Substitutions in a minibinder against ecarpholin S

The target is ecarpholin S, a basic phospholipase A2 homolog from Echis carinatus.

Target sequence: SVVELGKMIIQETGKSPFPSYTSYGCFCGGGERGPPLDATDRCCLAHSCCYDTLPDCSPKTDRYKYKRENGEIICENSTSCKKRICECDKAVAVCLRKNLNTYNKKYTYYPNFWCKGDIEKC

Starting binder sequence: MEELKIELTNLFLDFDDELFERIKKFAKEKGLSEEESDEIIVEVMMPKEKVESKIMKLIDELAKQQ

Predicted starting complex, target first:
């Protein structure tokens, strides 16, 4: 769920996802049209594409459990949906951490109507 | 309007950073785990973010009218 995703982002980046990642660029916090502005925005596009592979799951509301071993997030094997949602969330949290060095405050509240490209394909 | 949006962005970032640090500190003082404090942060900040986002959307709308 959004709760586990938020906790992962805090744990990986040291930042609250609010507001840093809830309206960022064209894809963090929603959006269908590109182009992705930078590496952080590309993380969020990939996350959206990951959820798109799960049409019969409820990623925003389905709670799951995970643990850490040597700093690595380990997704528990509970149900197919919970495990796959967890892997999507793990991937974006790691991606955001990797790209902190290029995070741009000017994109924190990027107006969606400035995103004028085609609908991005996964 | 561009200057106002930059100033409000910095204001909201600073406010959220302080709230984040205060929740972490208070949770530690009360003996909560890091997992418990992180969950509290997510739950508390979610409705606040919705208000902040709405304010910034209104500013974008006003800027379009210039």
């Amino acid at each position: 769920s959004v709760v586990e995703l938020g906790k992962m982002i805090i744990q990986e980046t040291g930042k609250s996802p609010f507001p840093s990642y809830t309206s960022y660029g064209c894809f963090c916090g929603g959006g269908e049209r590109g182009p992705p502005l930078d590496a952080t925005d590309r993380c969020c596009l990939a996350h959206s594409c990951c959820y798109d592979t799960l049409p019969d799951c409820s990623p925003k509301t389905d709670r799951y459990k995970y643990k850490r071993e040597n700093g690595e997030i380990i997704c528990e094997n509970s149900t197919s949906c919970k495990k796959r949602i967890c892997e999507c969330d793990k991937a974006v949290a790691v991606c955001l951490r990797k790209n902190l060095n290029t995070y741009n405050k000017k994109y924190t509240y990027y107006p969606n109507f400035w995103c004028k490209g085609d609908i991005e394909k996964c | 309007m561009e200057e106002l949006k930059i100033e409000l962005t910095n204001l909201f970032l600073d406010f959220d950073d302080e709230l984040f640090e205060r929740i972490k500190k208070f949770a530690k003082e009360k003996g909560l785990s890091e997992e418990e404090s992180d969950e509290i942060i997510v739950e508390v900040m979610m409705p606040k973010e919705k208000v902040e986002s709405k304010i910034m959307k209104l500013i974008d709308e006003l800027a379009k009218q210039q």

All structures and binding effects here are computed estimates, which only experiments could confirm.

One would expect the K5Y, K24V and E35L variant to bind far more weakly than the starting sequence, which serves as the working design. In the starting binder, Lys5 hydrogen-bonds to the backbone of target Tyr109, Lys24 grazes target Ile10, and Glu35 forms a salt bridge with target Lys7 and a hydrogen bond with target Gln11. Leucine can make neither of the glutamate's bonds, but the variant has no reliable placement, so the cause is uncertain.

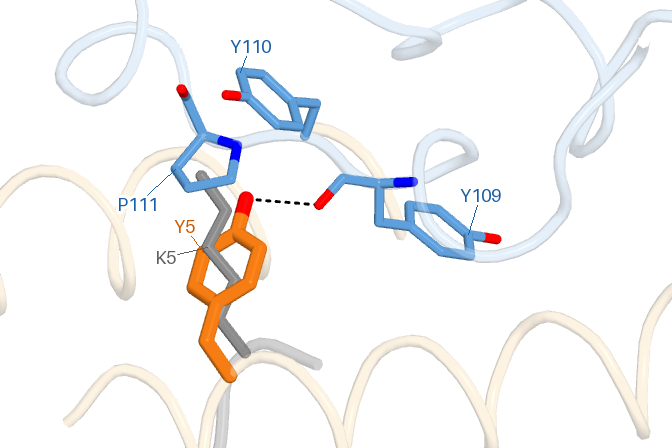
K5Y near target Tyr109, Tyr110 and Pro111, with the old side chain gray, the new one orange and target residues blue. Each close-up shows one of several predicted models, with close polar atoms joined by dashes; the text counts only contacts that most of the models share.

Combining E35T, E39Y and M56I seems to diminish predicted affinity sharply. Binder Glu39 pairs with target Lys7 and Arg63, and binder Met56 rests against target Tyr109. The new contacts are unresolved, but removing both acids that pair with Lys7 is a plausible cost.

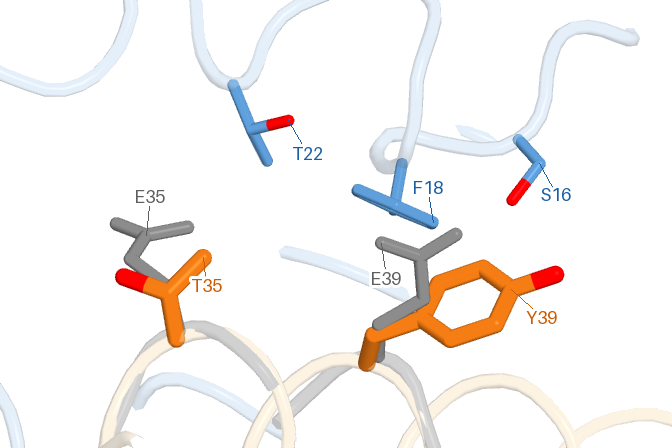
E39Y and E35T, shown with target Ser16, Phe18 and Thr22.

For K24S, D38E, V42Q and M56W, the affinity prediction is a steep decline from the working design. Binder Asp38 lies against target Lys7 and Ile10, and binder Val42 against target Gly6, Lys7 and Phe18. Longer side chains may crowd this patch, though no dependable structure confirms that.

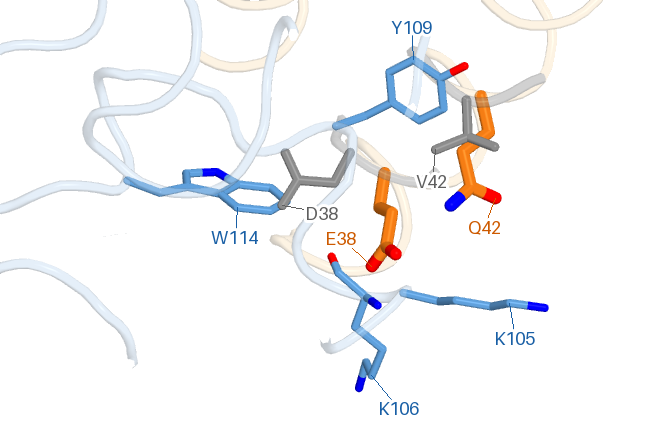
V42Q and D38E, shown with target Lys105, Lys106, Tyr109 and Trp114.

F20S with E39Y greatly weakens predicted binding. Binder Phe20 covers target Ile10 and Ser16, a job that small, polar serine probably does poorly, while tyrosine lacks the charge behind the salt bridges of binder Glu39. Where this variant would sit is unclear.

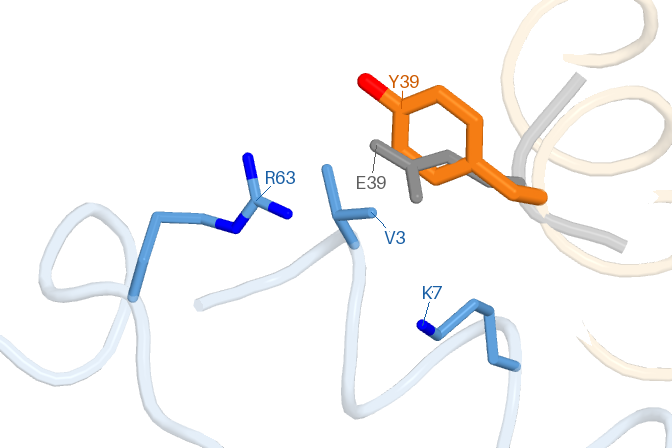
E39Y, shown with target Val3, Lys7 and Arg63.

One would expect the K5M, F20N and K64E variant to bind much more weakly than the working design. It replaces the binder's Phe20 ring along with the lysines that touch target Tyr109 and Phe113. No trustworthy arrangement emerges, and the effects cannot be separated.

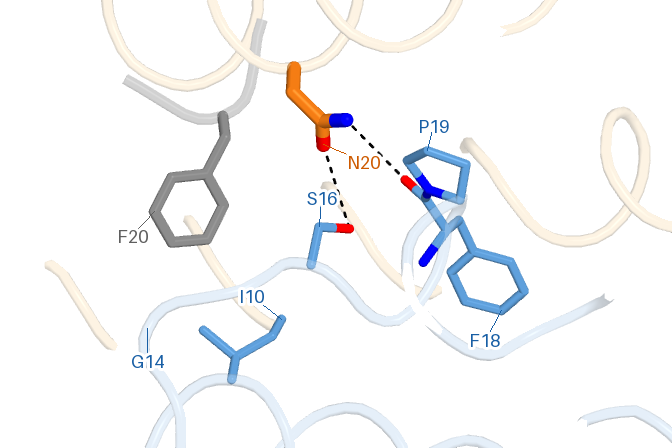
F20N, shown with target Ile10, Ser16 and Phe18.

Together, N10Y, F20V and E39Q seem to diminish computed affinity severely. Binder Asn10 only brushes target Lys105, so the likelier costs are the lost ring beside target Ile10 and the lost charge beside target Lys7 and Arg63. This inference rests on the old contacts, since the new ones are uncertain.

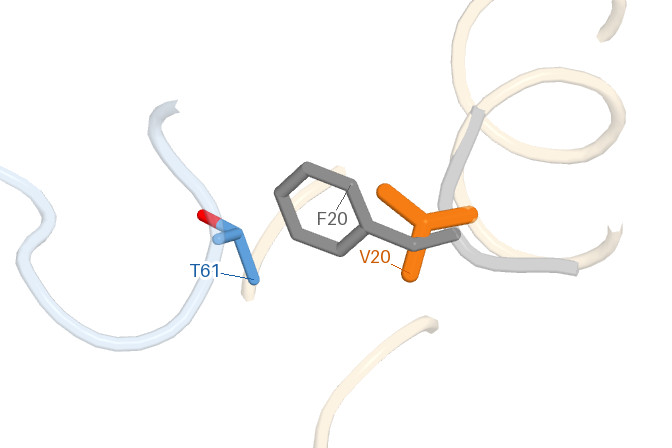
F20V, shown with target Thr61.

For D16N and S53K, the affinity prediction is an improvement over the working design. Binder Asn16 sits against target Phe18 and Pro19 as the aspartate did, and a neutral amide may suit those nonpolar neighbors better. Binder Ser53 scarcely reached the target, whereas the longer Lys53 hydrogen-bonds to the backbone of target Thr22. Either could be responsible, and both enter the working design.

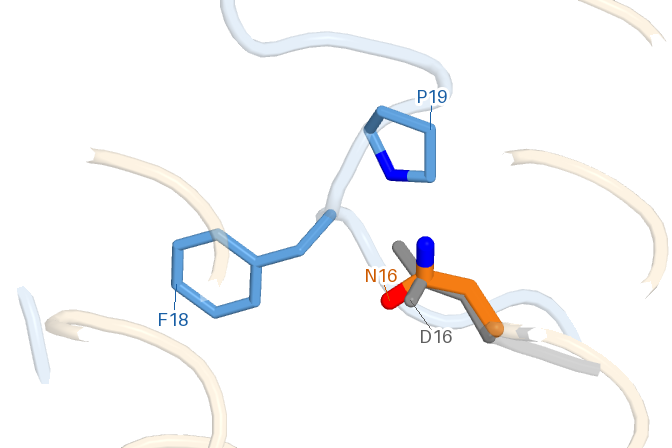
D16N, shown with target Phe18 and Pro19.

The combination of N16M, D38F, M45Y and M56L greatly weakens modelled binding. Binder Asn16 and Met45 both touch target Phe18, and binder Asp38 adjoins target Ile10. Added aromatic bulk may fit poorly here, but the variant cannot be positioned with confidence.

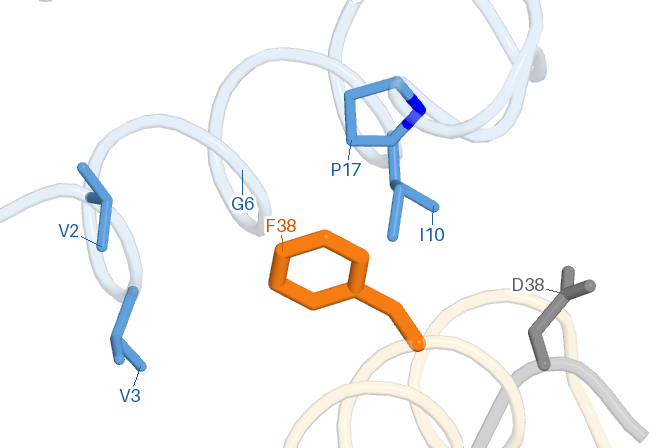
D38F, shown with target Val2, Val3, Gly6 and Ile10.

One would expect the N16D, E35D and M45E variant to bind more weakly than the working design. Binder Asp16 keeps target Pro19 but loses Phe18, and the shorter binder Asp35 keeps its salt bridge to target Lys7 but loses Gln11. Binder Glu45 still touches target Phe18, placing a charge against a nonpolar ring, which may be unfavorable.

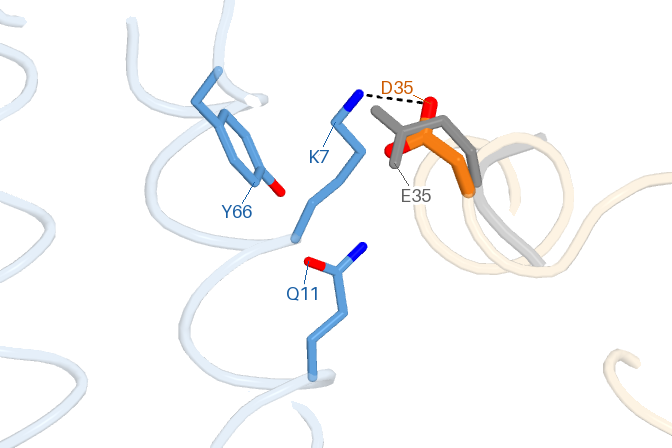
E35D, shown with target Lys7, Gln11 and Tyr66.

D38L with E49D seems to diminish predicted affinity drastically. The first substitution removes an acid beside target Lys7, and the second shortens a side chain that touches target Phe18 and hydrogen-bonds to target Thr22. Without a credible bound structure, neither can be singled out.

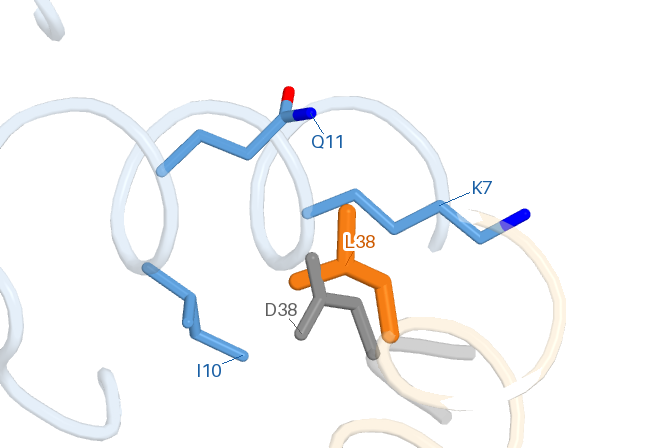
D38L, shown with target Lys7, Ile10 and Gln11.

For K5I, T9V, L13Q and M45L, computed affinity falls far below that of the working design. Binder Ile5 touches target Trp114 instead of bonding to the Tyr109 backbone, and binder Val9 loses target Thr108. Binder Gln13 gives up the leucine's contact with target Pro19 and bonds to the backbone of target Lys105, while binder Leu45 retains target Phe18. Binder Phe20 also leaves target Ile10, suggesting a shift of the first helix that new polar contacts do not repay.

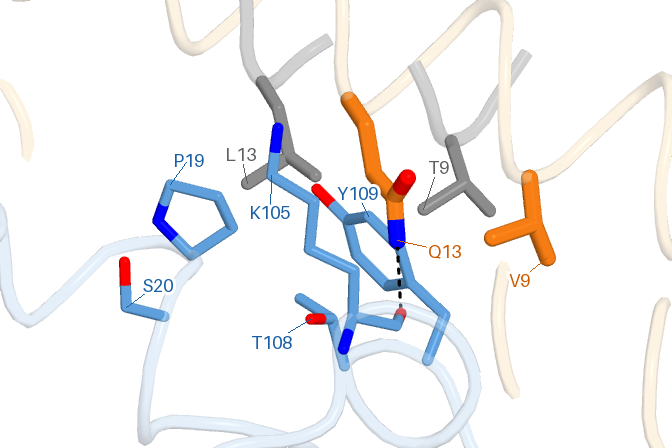
L13Q and T9V, shown with target Pro19, Lys105, Thr108 and Tyr109.

The set F20H, E39Y, M45L and D60L strongly weakens predicted binding. It alters the binder's contacts with target Phe18 and Pro111, made by Met45 and Asp60, and again removes binder Phe20 and Glu39. That recurring loss is a reasonable suspect, although the new geometry is undetermined.

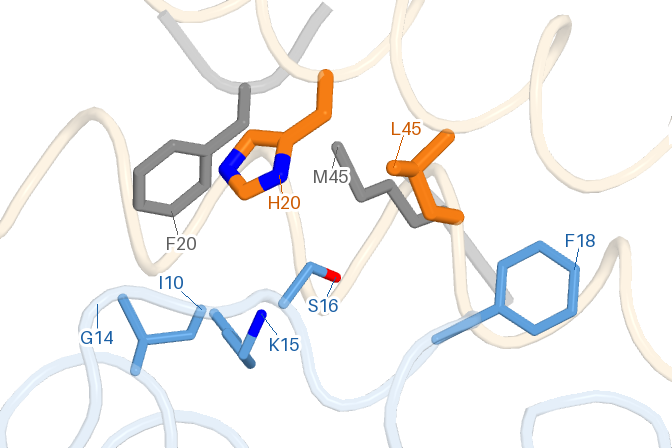
F20H and M45L, shown with target Ile10, Ser16 and Phe18.

One would expect the K5Y and D60H variant to bind far more weakly than the working design. Binder Tyr5 keeps the backbone hydrogen bond to target Tyr109 but stops packing against it, while binder His60 reaches target Phe113 and Trp114 as well as Pro111. Farther away, binder Leu13 and Asn16 lose target Pro19 and Phe18, respectively. Extra contacts at the edge may come at the center's expense.

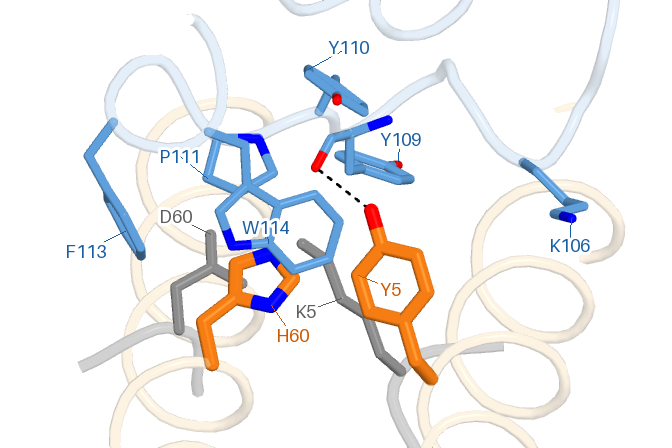
D60H and K5Y, shown with target Tyr109, Pro111, Phe113 and Trp114.

Together, K5H, E35D, E49D and K64E seem to enhance predicted affinity. Binder His5 preserves both the hydrogen bond and the packing at target Tyr109. Binder Asp35 keeps target Lys7 but loses Gln11, and binder Asp49 and Glu64 retain their predecessors' contacts. Binder Lys53 now settles against target Thr22, Ser23 and Tyr109, perhaps reflecting a closer fit. All four are carried forward, although three appeared in earlier losing variants, which shows how little a group's result says about each member.

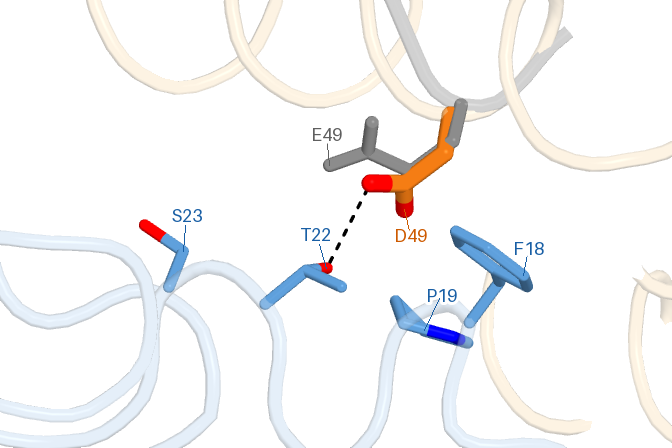
E49D, shown with target Phe18, Pro19, Thr22 and Ser23.

For I6K and N10E, the affinity prediction shows no real departure from the working design, which is kept. Binder Ile6 and Asn10 only skim target Lys106 and Lys105, and neither replacement makes a lasting contact. Small gains and losses elsewhere may cancel.

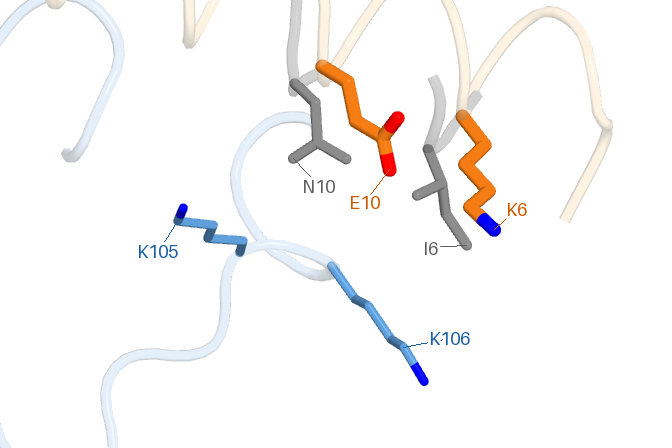
I6K and N10E, shown with target Lys105 and Lys106.

The combination of I6K, L13I and D38A probably weakens modelled binding and is not adopted. Binder Lys6 finds no stable partner, and binder Ile13 meets target Thr108 and Tyr109 instead of Pro19 and Lys105. Binder Ala38 keeps its packing but lacks the aspartate's hydrogen bond to target Gln11. Binder Val42 and Met45 also lose target Phe18, which may contribute.

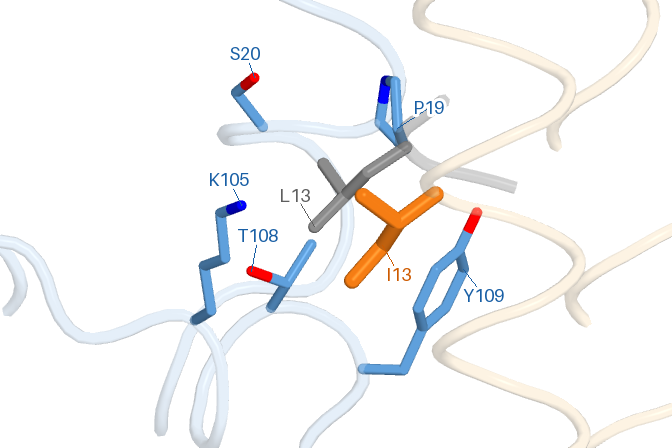
L13I, shown with target Pro19, Lys105, Thr108 and Tyr109.

One would expect the L13I, E43R and K48I variant to bind more tightly than the working design, and it takes over that role. Here binder Ile13 stays on target Pro19 and Lys105, and binder Asn10 gains a hydrogen bond to that lysine. Binder position 48 has no lasting contact before or after, and binder Arg43 brings a positive charge near target Arg63, normally a penalty. The contacts do not clearly explain the gain.

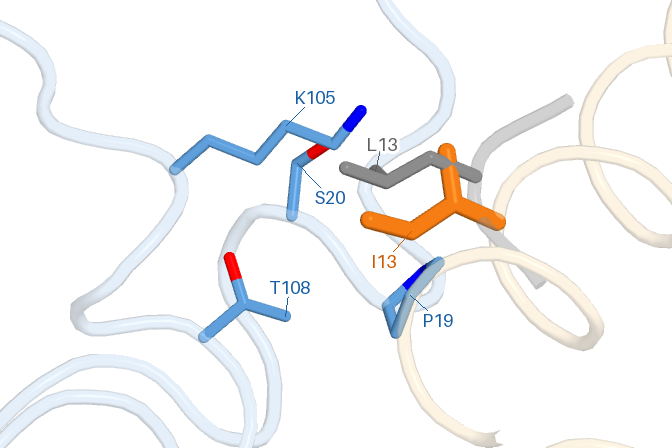
L13I, shown with target Pro19, Ser20, Lys105 and Thr108.

Combining T9F, D35E and E52M seems to diminish predicted affinity sharply. Binder Phe9 adds contact with target Pro19, and binder Glu35 regains target Gln11. However, binder Met52 loses the glutamate's hydrogen bond to target Tyr109, binder His5 lets go of the same residue, and binder Asn10 loses its bond to target Lys105. The weaker hold around Tyr109 plausibly outweighs the additions.

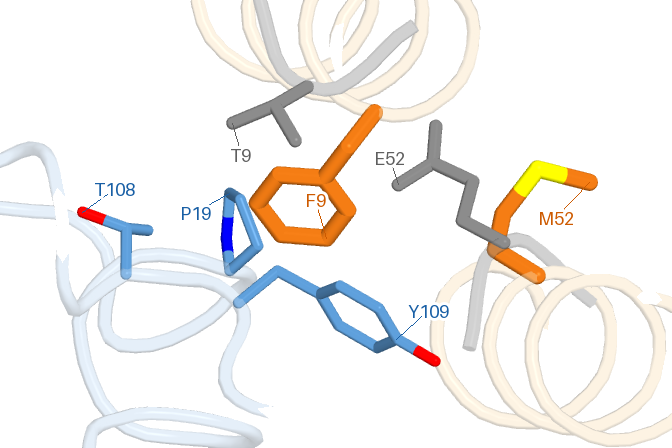
T9F and E52M, shown with target Pro19, Thr108 and Tyr109.

For T9W and I13Y, computed affinity declines from that of the working design. Both rings keep the old contacts and add more, including a hydrogen bond from binder Trp9 to target Thr108. Yet target Tyr109 loses its hydrogen bond with binder His5 and its packing with binder Phe12. Bulky residues here may prop the first helix away from its other partners.

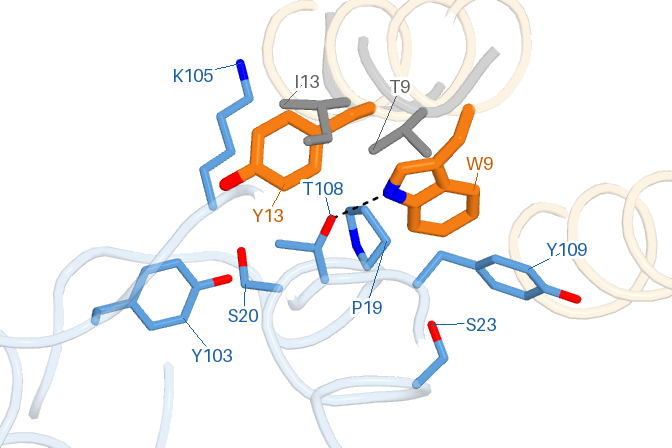
I13Y and T9W, shown with target Pro19, Lys105, Thr108 and Tyr109.

The best design overall carries K5H, L13I, D16N, E35D, E43R, K48I, E49D, S53K and K64E, and is predicted to bind far better than the start.

Final binder sequence: MEELHIELTNLFIDFNDELFERIKKFAKEKGLSEDESDEIIVRVMMPIDKVEKKIMKLIDELAEQQ

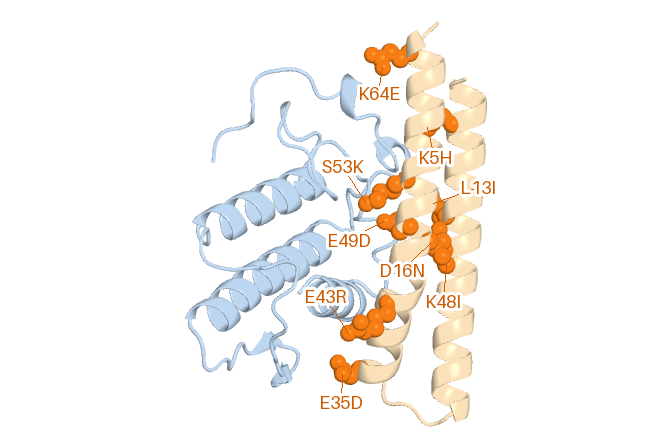
The whole final complex, with the target pale blue, the binder pale orange and side chains that differ from the start as orange spheres.

The predictions favor a binder whose two helices lay nonpolar side chains across target Ile10, Phe18 and Pro19. Binder Phe20 and Ile41 cover the isoleucine, binder Val42, Met45 and Met46 surround the phenylalanine, and binder Ile13 and a neutral Asn16 meet the proline. Beside this patch, they favor acids at binder positions 35, 38 and 39, facing target Lys7, Gln11 and Arg63.

They also favor hydrogen bonds from binder Asp49 and Lys53 to target Thr22, and a close fit around target Tyr109. There, binder His5 and Glu52 supply hydrogen bonds, while a small Thr9, Phe12 and Met56 supply packing.

The changes to avoid on the binder are removing the Phe20 ring, neutralizing Glu39, replacing Asp38, Met45 or Met56, and putting a large ring at position 9. Each appears only alongside other substitutions, so these are patterns rather than isolated effects. Across them, the predictions favor preserving the hold on target Phe18, Pro19 and Tyr109 over adding contacts that disturb it.